Target: YbgC/FadM family acyl-CoA thioesterase from Gammaproteobacteria

Target sequence: MQSDNKNPVFSQVYRVYYEDTDAGGVIYHSNYLKFMERVRTEWLRSFGYSQHELAKEGLLFVVYSIALRYLAPGRLDDELIVTATVKEAKRASFVFFQQIYKQCVDGDNVLLCEGDVRLSLIDGVHFKSKPLPVGFIDKFLS

Starting minibinder sequence: SSEEEEERLLERFREALIEQIYRRFDEVAKKKQKGGFFKVEVKGEFLNKDFMARLMERLRREEQ

Modelled complex:
């Protein structure tokens, strides 16, 4: 039964730069969202879709809701592993489960932040949700 | 061309939506931050169809 198969985990590694942090060297809470968005953008690109190319077709992936929990602070010069796994895929929306870990040289990586991000594909002209492209879901679930 | 103008407008719209989400998220996080871990939830009620249409209309006016 396919119920015990999990969608692949997609990930990217980022270094935390000064611009990502407050005066105390701690990552801005919204900057975790930027890291997560970059990972989703690269996930989409890996299927041959870019945000730019979708816009040419009048289509946009937009964030509908975000629910994150912050578990530990990340700091300047940390190396982060940012993950994305499709938790739910419907005709016109995705839910990603995303995690951000601090990569550690001499121990287990530390989970900093995790949560769900719901996205919808919308028509940028009428702002209506649009079905995912034909075969799109099959590419990452099969 | 007109298609290129629409593509650029849609990209600006996507960027503007992301900025709205980031701003709202920071506002909520600042109110909840006490040290240690916490939860932040932002839902799309402020990114509803009417809001998106009004934002797109504003961006179109900026195009002259």
């Amino acid at each position: 039964m396919q119920s015990d198969n999990k969608n692949p985990v997609f990930s990217q590694v980022y270094r935390v730069y000064y611009e990502d942090t407050d005066a105390g060297g701690v990552i801005y809470h919204s900057n975790y969202l930027k890291f997560m968005e970059r990972v989703r953008t690269e996930w989409l690109r890996s299927f041959g879709y870019s945000q730019h190319e979708l816009a040419k077709e009048g289509l946009l992936f937009v964030v509908y809701s975000i629910a994150l929990r912050y578990l530990a602070p990340g700091r300047l010069d940390d190396e982060l592993i940012v993950t994305a796994t499709v938790k739910e895929a419907k005709r016109a929306s995705f839910v990603f489960f995303q995690q951000i870990y601090k990569q550690c040289v001499d121990g287990d990586n530390v989970l900093l932040c995790e949560g769900d991000v719901r996205l919808s594909l919308i028509d940028g002209v009428h702002f209506k949700s649009k079905p995912l492209p034909v075969g799109f879901i099959d590419k990452f679930l099969s | 061309s007109s298609e290129e103008e629409e593509e650029r407008l849609l990209e600006r719209f996507r960027e503007a939506l992301i900025e709205q989400i980031y701003r709202r998220f920071d506002e909520v996080a600042k109110k909840k931050q006490k040290g240690g871990f916490f939860k932040v939830e932002v839902k799309g009620e402020f990114l509803n169809k009417d809001f998106m249409a009004r934002l797109m209309e504003r961006l179109r006016r900026e195009e002259q």

All structures and outcomes here were computed predictions, and none was measured at the bench.

## Candidate 1: position 53

Changing A to V at position 53, in the binder's second helix, was predicted to be tolerated, with no real gain. Both side chains rested against F127 in a target loop, and the larger valine found no additional partner. The starting design remained the incumbent.

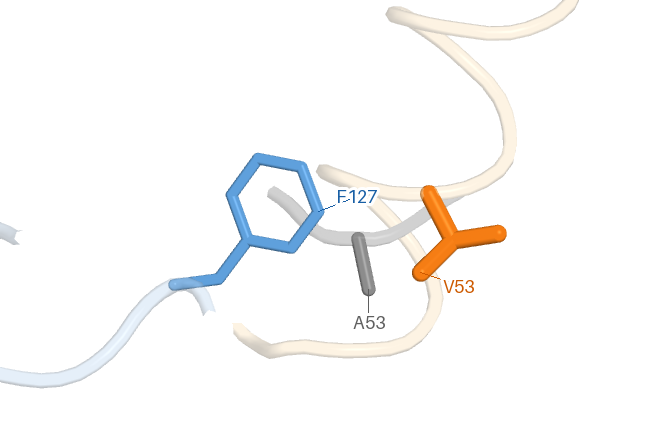
A to V at position 53 beside target F127, with the old side chain in gray, the new one in orange and the target in blue. Dashes in these pictures mark polar contacts in a single prediction; the description keeps to bonds found in a majority of the models.

## Candidate 2: positions 7, 10 and 18

Three changes in the first helix, E to D at position 7, L to I at position 10 and I to M at position 18, left computed binding about level. Binder D7 still touched target K56, while I10 kept target A55 and L60 but lost G58 and G124. Binder M18 newly reached target V63, whereas binder E11 lost its hydrogen bond to target H52. Gains and losses may have cancelled, and none of the changes was kept.

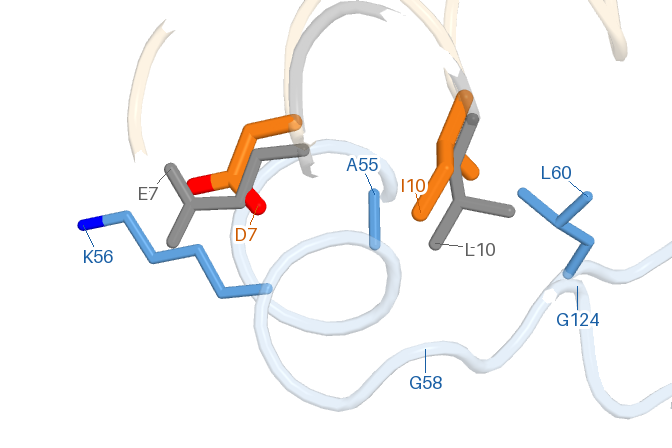
L to I at position 10 and E to D at position 7, with target A55, K56, G58, L60 and G124.

## Candidate 3: position 38

The calculation was indifferent to F to L at position 38, in the binder's strand. Leucine lay against target H29 and Y70 as phenylalanine had, and the backbone hydrogen bond to Y70 survived. An aromatic ring therefore seemed dispensable here. The incumbent stood.

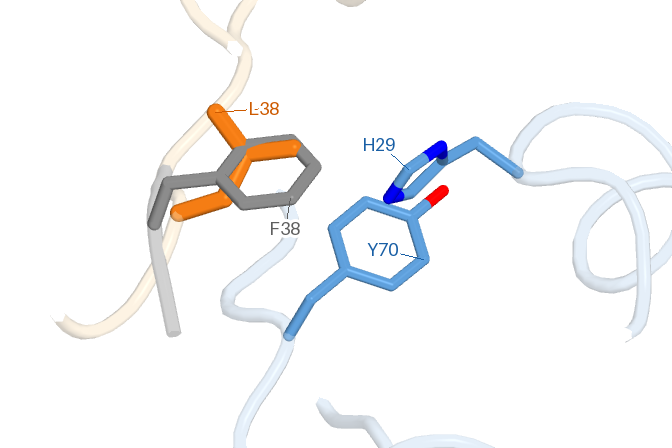
F to L at position 38, next to target H29 and Y70.

## Candidate 4: position 13

With F to I at position 13, computed binding hardly moved. The phenylalanine, on the first helix, had spanned target L60 and F127, while the smaller isoleucine reached only F127. Binder M52 also lost contact with target I122. This hydrophobic patch apparently could absorb some thinning, but the incumbent kept F13.

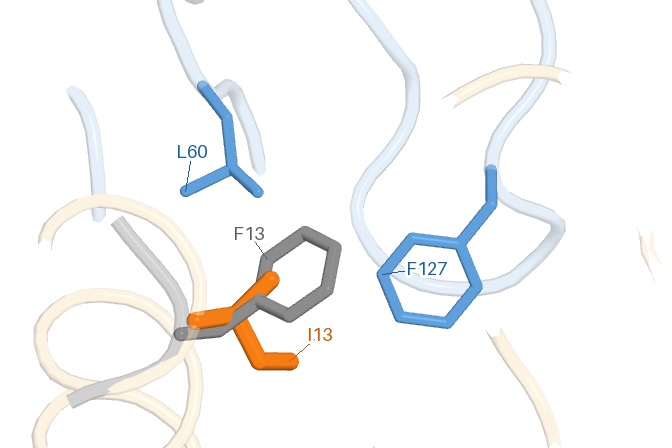
F to I at position 13, with target L60 and F127.

## Candidate 5: position 41

E to L at position 41 was predicted to be neutral and was not adopted. This strand residue touched target A67 whether it was charged or hydrophobic, which suggested that the contact depended little on the chemistry at the tip of the side chain.

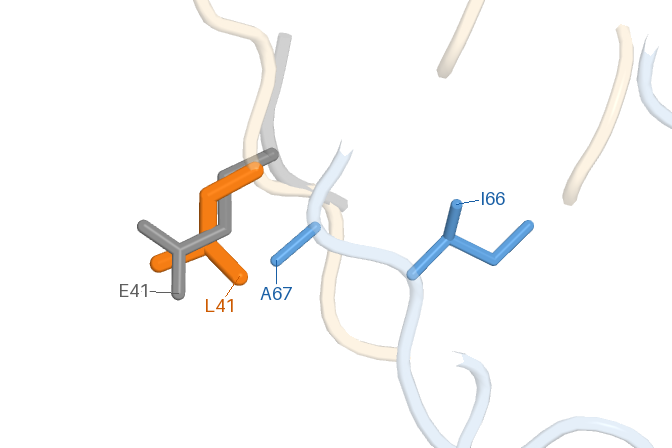
E to L at position 41, alongside target I66 and A67.

## Candidate 6: positions 22, 38 and 53

This candidate combined Y to F at position 22, F to L at position 38 and A to M at position 53, and was neither favored nor disfavored by the calculation. Binder F22 retained target L33 and K34 and added S30, while binder M53 stayed on target F127. Binder L38 now only grazed target Y70, although it had kept its contacts when introduced alone. The incumbent was unchanged.

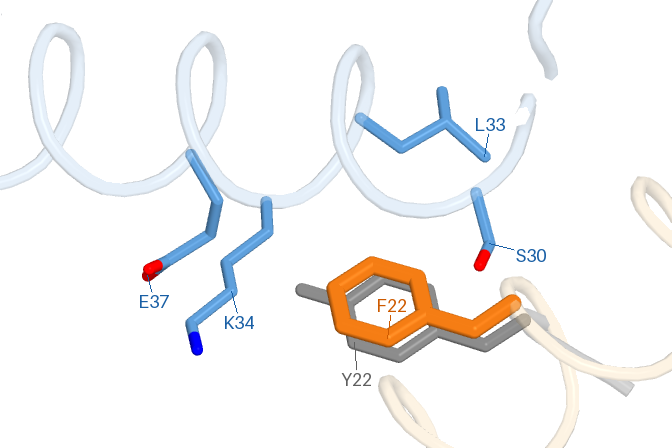
Y to F at position 22, facing target S30, L33, K34 and E37.

## Candidate 7: position 21

Changing I to M at position 21 made computed binding go up. From the first helix, isoleucine had touched only target V63, whereas methionine extended along the same target strand to Y64 and I66. Its longer, flexible side chain probably filled space that the branched isoleucine could not reach. A hydrogen bond also appeared between binder Q33 and target H29. This candidate became the incumbent.

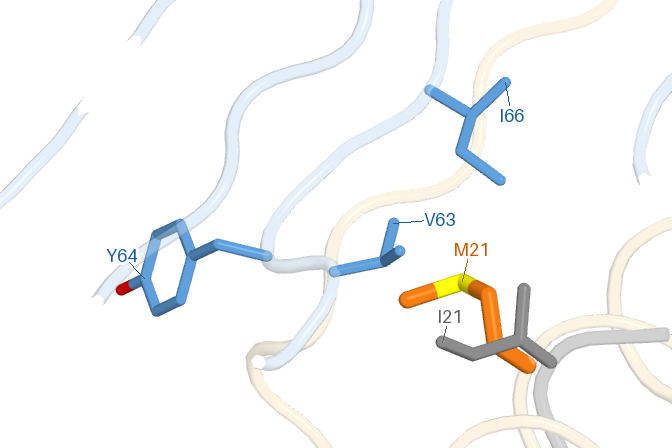
I to M at position 21, with target V63, Y64 and I66.

## Candidate 8: position 22

On its own, Y to F at position 22 was predicted to be tolerated, without benefit. The ring still lay against L33 and K34 on a target helix, so the tyrosine hydroxyl seemed to contribute little. Binder D26 lost a hydrogen bond to the backbone of target S30 at no evident cost. The incumbent retained Y22.

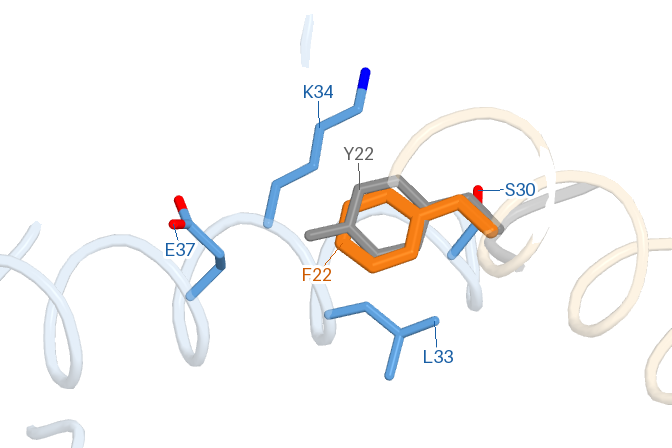
Y to F at position 22, near target S30, L33, K34 and E37.

## Candidate 9: position 25

F to R at position 25 was predicted to be severely damaging and was discarded. In the starting design, this first-helix phenylalanine had nestled among target L33, I66, L68 and Y70. The arginine variant could not be placed reliably on the target, so its contacts were unknown. A likely cause was the cost of burying a charge in a hydrophobic pocket, together with the loss of the ring that had filled it.

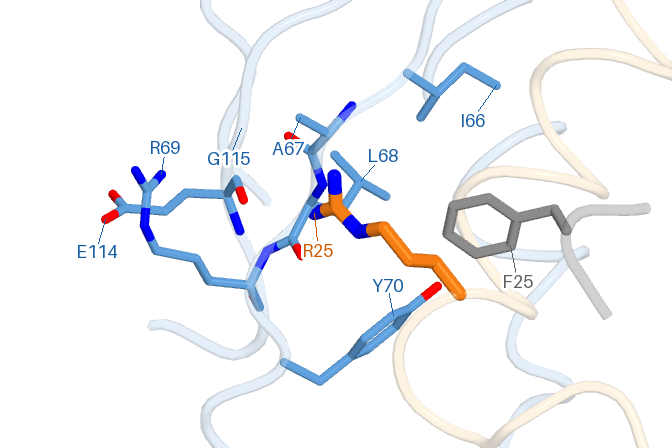
F to R at position 25, laid onto the incumbent's pose, with target I66, A67, L68, R69 and Y70 among the residues drawn.

## Candidate 10: position 29

The calculation disfavored A to N at position 29. Asparagine kept alanine's contact with target H29 and even added a hydrogen bond to it. One helical turn away, however, binder D26 lost its packing against target S30 and its hydrogen bond to that residue's backbone. The larger polar side chain may have nudged the helix out of a close fit, costing more than the new bond returned. The incumbent kept A29.

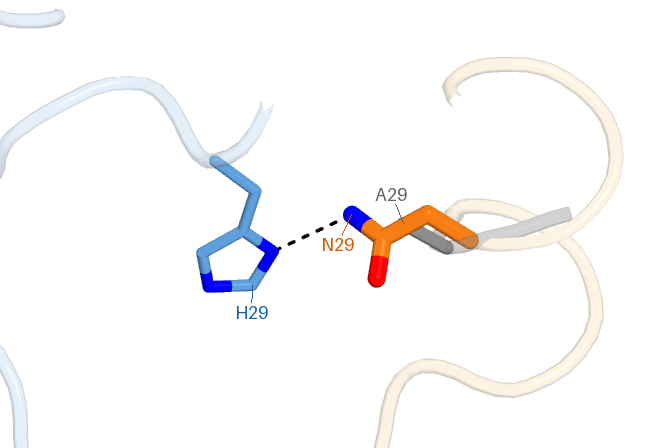
A to N at position 29, beside target H29.

## Candidate 11: positions 21, 30 and 37

Together, M to F at position 21, K to R at position 30 and F to K at position 37 were predicted to be advantageous. Binder F21 covered target V63, Y64 and I66, as methionine had, and added S65. Position 30 made no lasting contact in either form, and loop position 37 touched target L71 in both. A broad ring lying across the target strand was the most plausible source of the gain, though that change was never tested alone. All three were carried forward.

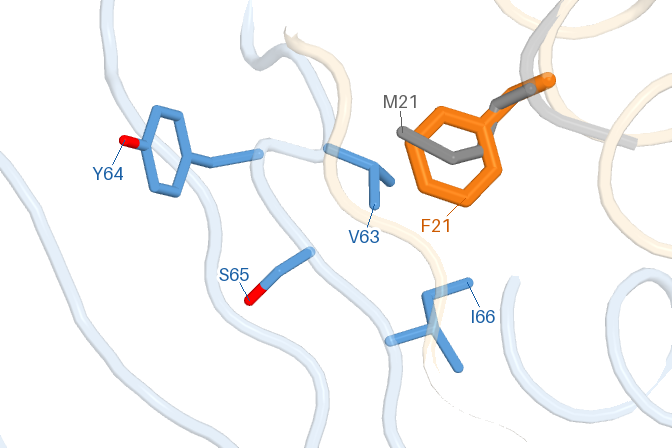
M to F at position 21, with target V63, Y64, S65 and I66.

## Candidate 12: position 18

I to L at position 18 was favored by the calculation and entered the incumbent. Isoleucine had made no consistent contact from this first-helix site, but leucine rested against target E37. Because the two are isomers, the benefit probably came from shape: leucine branches farther from the backbone, and it also tends to suit helices better.

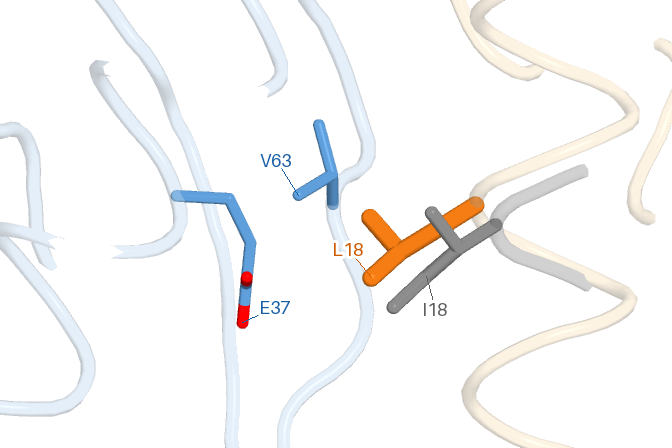
I to L at position 18, near target E37 and V63.

## Candidate 13: positions 6, 37 and 44

After E to R at position 6, K to F at position 37 and G to V at position 44, computed binding went down sharply. The changed residues' own contacts did not explain this: position 6 stayed clear of the target, 37 still touched target L71, and 44 kept its backbone hydrogen bond to target Y64. Elsewhere, binder L10 and E11 lost target A55, and binder R14 lost target Q51. Valine may have strained a loop that needed glycine's flexibility, but its effect was not isolated. The set was dropped.

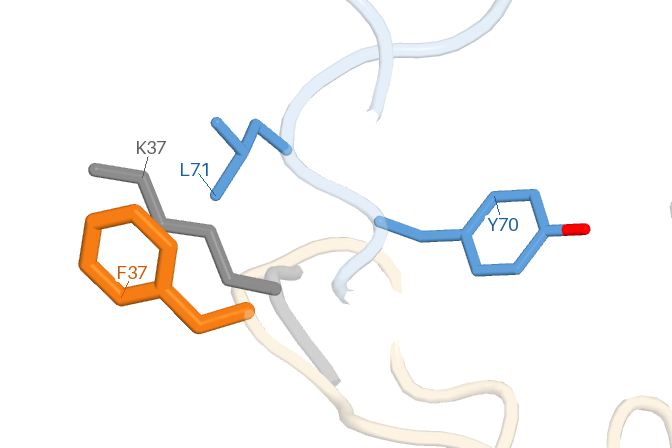
K to F at position 37, with target Y70 and L71.

## Candidate 14: positions 22, 39 and 52

The combination of Y to N at position 22, K to D at position 39 and M to L at position 52 was predicted to be damaging. Binder N22 held only target L33, giving up S30 and K34, and binder L52 kept target F127 but lost I122. Binder D39 formed a salt bridge with target R69, which apparently could not offset the reduced packing. No single change could be blamed, and the incumbent stood.

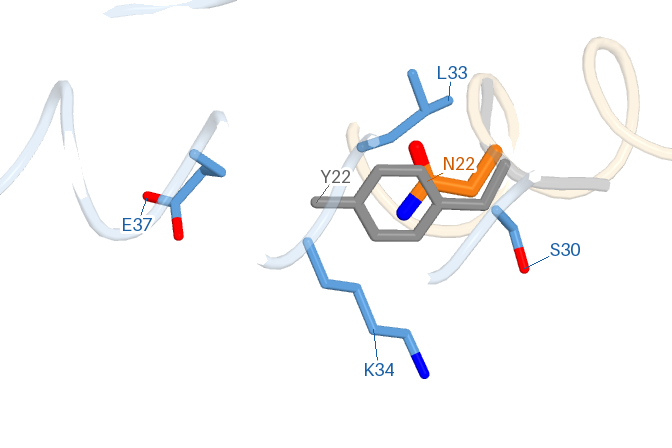
Y to N at position 22, facing target S30, L33, K34 and E37.

## Candidate 15: position 14

R to V at position 14 sent computed binding down. Arginine had reached from the first helix to form a salt bridge with target E37 while lying against target Q51 and L60. Valine retained only L60. Both charge and length probably mattered, although this change removed them together. R14 stayed in the incumbent.

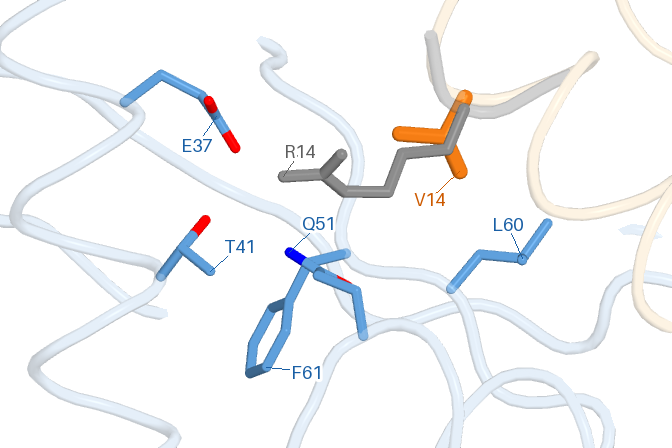
R to V at position 14, with target E37, T41, Q51, L60 and F61.

## Candidate 16: position 18

The calculation disfavored L to V at position 18, so leucine was retained. Valine lost the contact with target E37 and found no steady replacement. Like the original isoleucine, it branches next to the backbone, and its result supported the idea that this site needed bulk farther out from the helix.

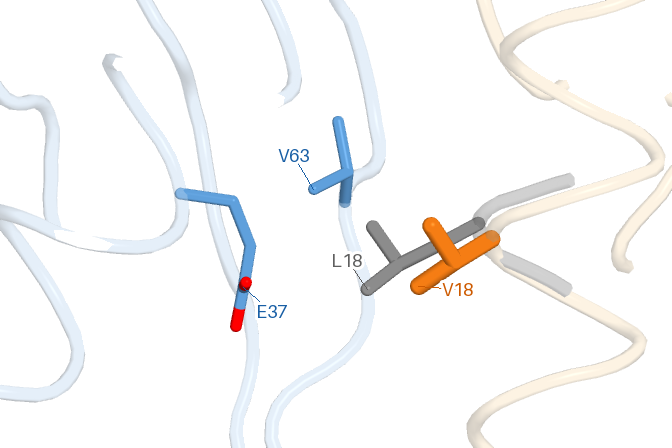
L to V at position 18, near target E37 and V63.

## Candidate 17: position 7

Computed binding was essentially unchanged by E to L at position 7. Glutamate had touched only target K56, and leucine added target H52 and A55. Meanwhile, binder L10 and E11 lost their own contacts with A55, so the packing seemed to have been redistributed more than increased. The change was not kept.

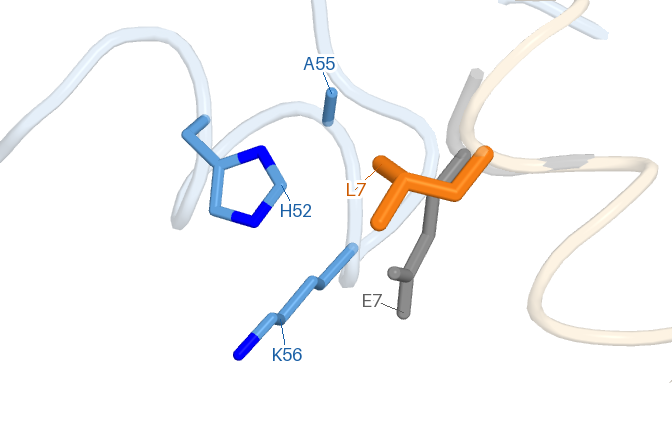
E to L at position 7, with target H52, A55 and K56.

## Candidate 18: positions 7, 39 and 42

With E to V at position 7, K to E at position 39 and V to I at position 42, computed binding went up. Binder V7 touched target A55 as well as K56. Binder I42 kept the backbone hydrogen bond to target I66 and now also packed against it. Binder E39 put an opposite charge beside target R69, though no salt bridge was seen. Elsewhere, binder L18 gained target V63, while binder Q33 lost its hydrogen bond to target H29. Closer packing and reduced charge repulsion could each have helped, and all three changes entered the incumbent.

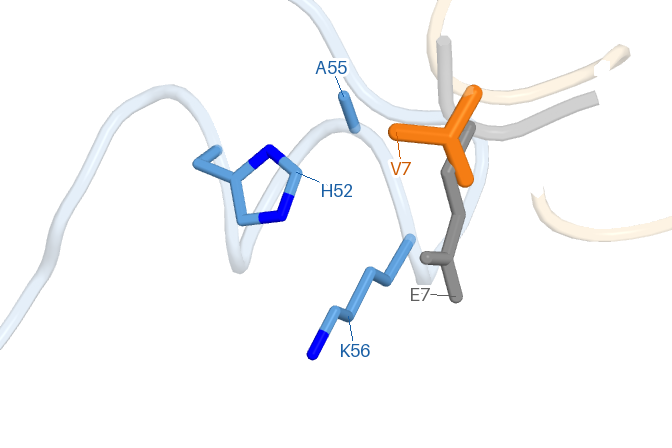
E to V at position 7, with target H52, A55 and K56.

## Candidate 19: position 49

K to A at position 49, in the second helix, was predicted to be tolerated but brought no advantage. Lysine had only brushed target H126 and F127, and alanine remained in marginal contact with F127, so there was probably little to lose. Binder I42 also stopped packing against target I66 without an evident penalty, a reason for caution about crediting that contact with the previous gain. The incumbent was retained.

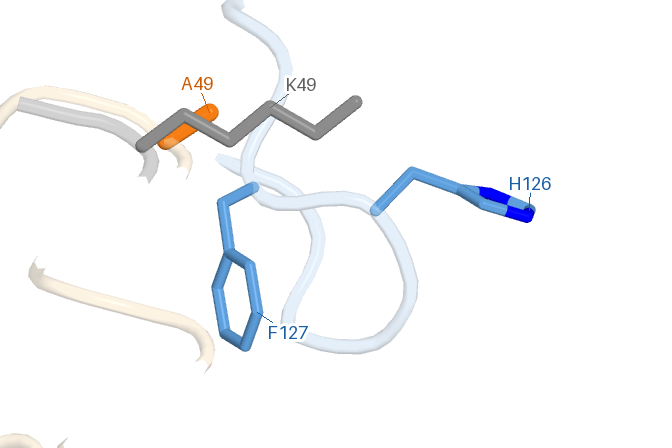
K to A at position 49, near target H126 and F127.

## The resulting design

Candidate 18 was the best design overall. The calculation strongly favored it over the start, and its interface was predicted with confidence. It carried E to V at position 7, I to L at 18, I to F at 21, K to R at 30, F to K at 37, K to E at 39 and V to I at 42.

Final sequence: SSEEEEVRLLERFREALLEQFYRRFDEVARKKQKGGKFEVEIKGEFLNKDFMARLMERLRREEQ

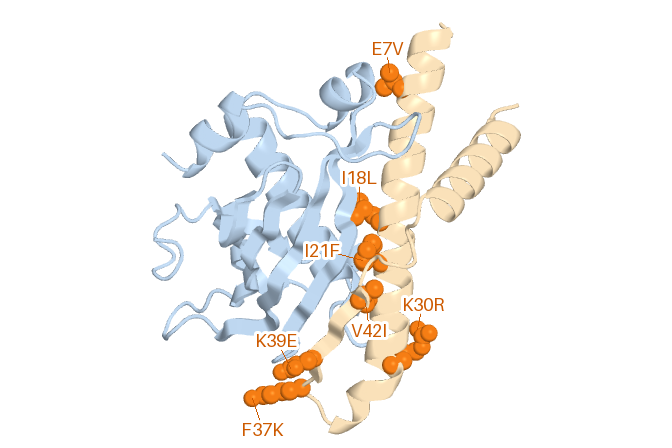
The whole final complex, with the target in pale blue, the binder in pale orange and the side chains that differed from the start as orange spheres.

## What the predictions favored

The predictions favored a first helix with large hydrophobic side chains that reached the target. At binder position 21, methionine improved on isoleucine along target V63 to I66, and phenylalanine was part of a further gain. Position 18 was best served by leucine against target E37 and V63. Either tyrosine or phenylalanine suited position 22, against target L33 and K34. The helix also appeared to rely on F25 near target L33 and L68, on R14 paired with target E37, and on a small residue at 29 beside target H29.

In the preferred models, binder positions 38, 40, 42 and 44 formed backbone hydrogen bonds with target Y70, L68, I66 and Y64, respectively. The best design had E39, I42 and G44 along this stretch, though none was tested in isolation. Hydrophobic binder residues at 13, 52, 53 and 56 gathered around target F127. Binder positions 7, 13, 38, 41, 49 and 53 each accepted a single change with little predicted effect.

The calculation argued against arginine at binder position 25, valine at 14 or 18, and asparagine at 29. It also cast suspicion on valine at 44 and asparagine at 22, each seen only in a combination. A new hydrogen bond or salt bridge was not enough to raise computed binding in the candidates that gave up packing around target S30.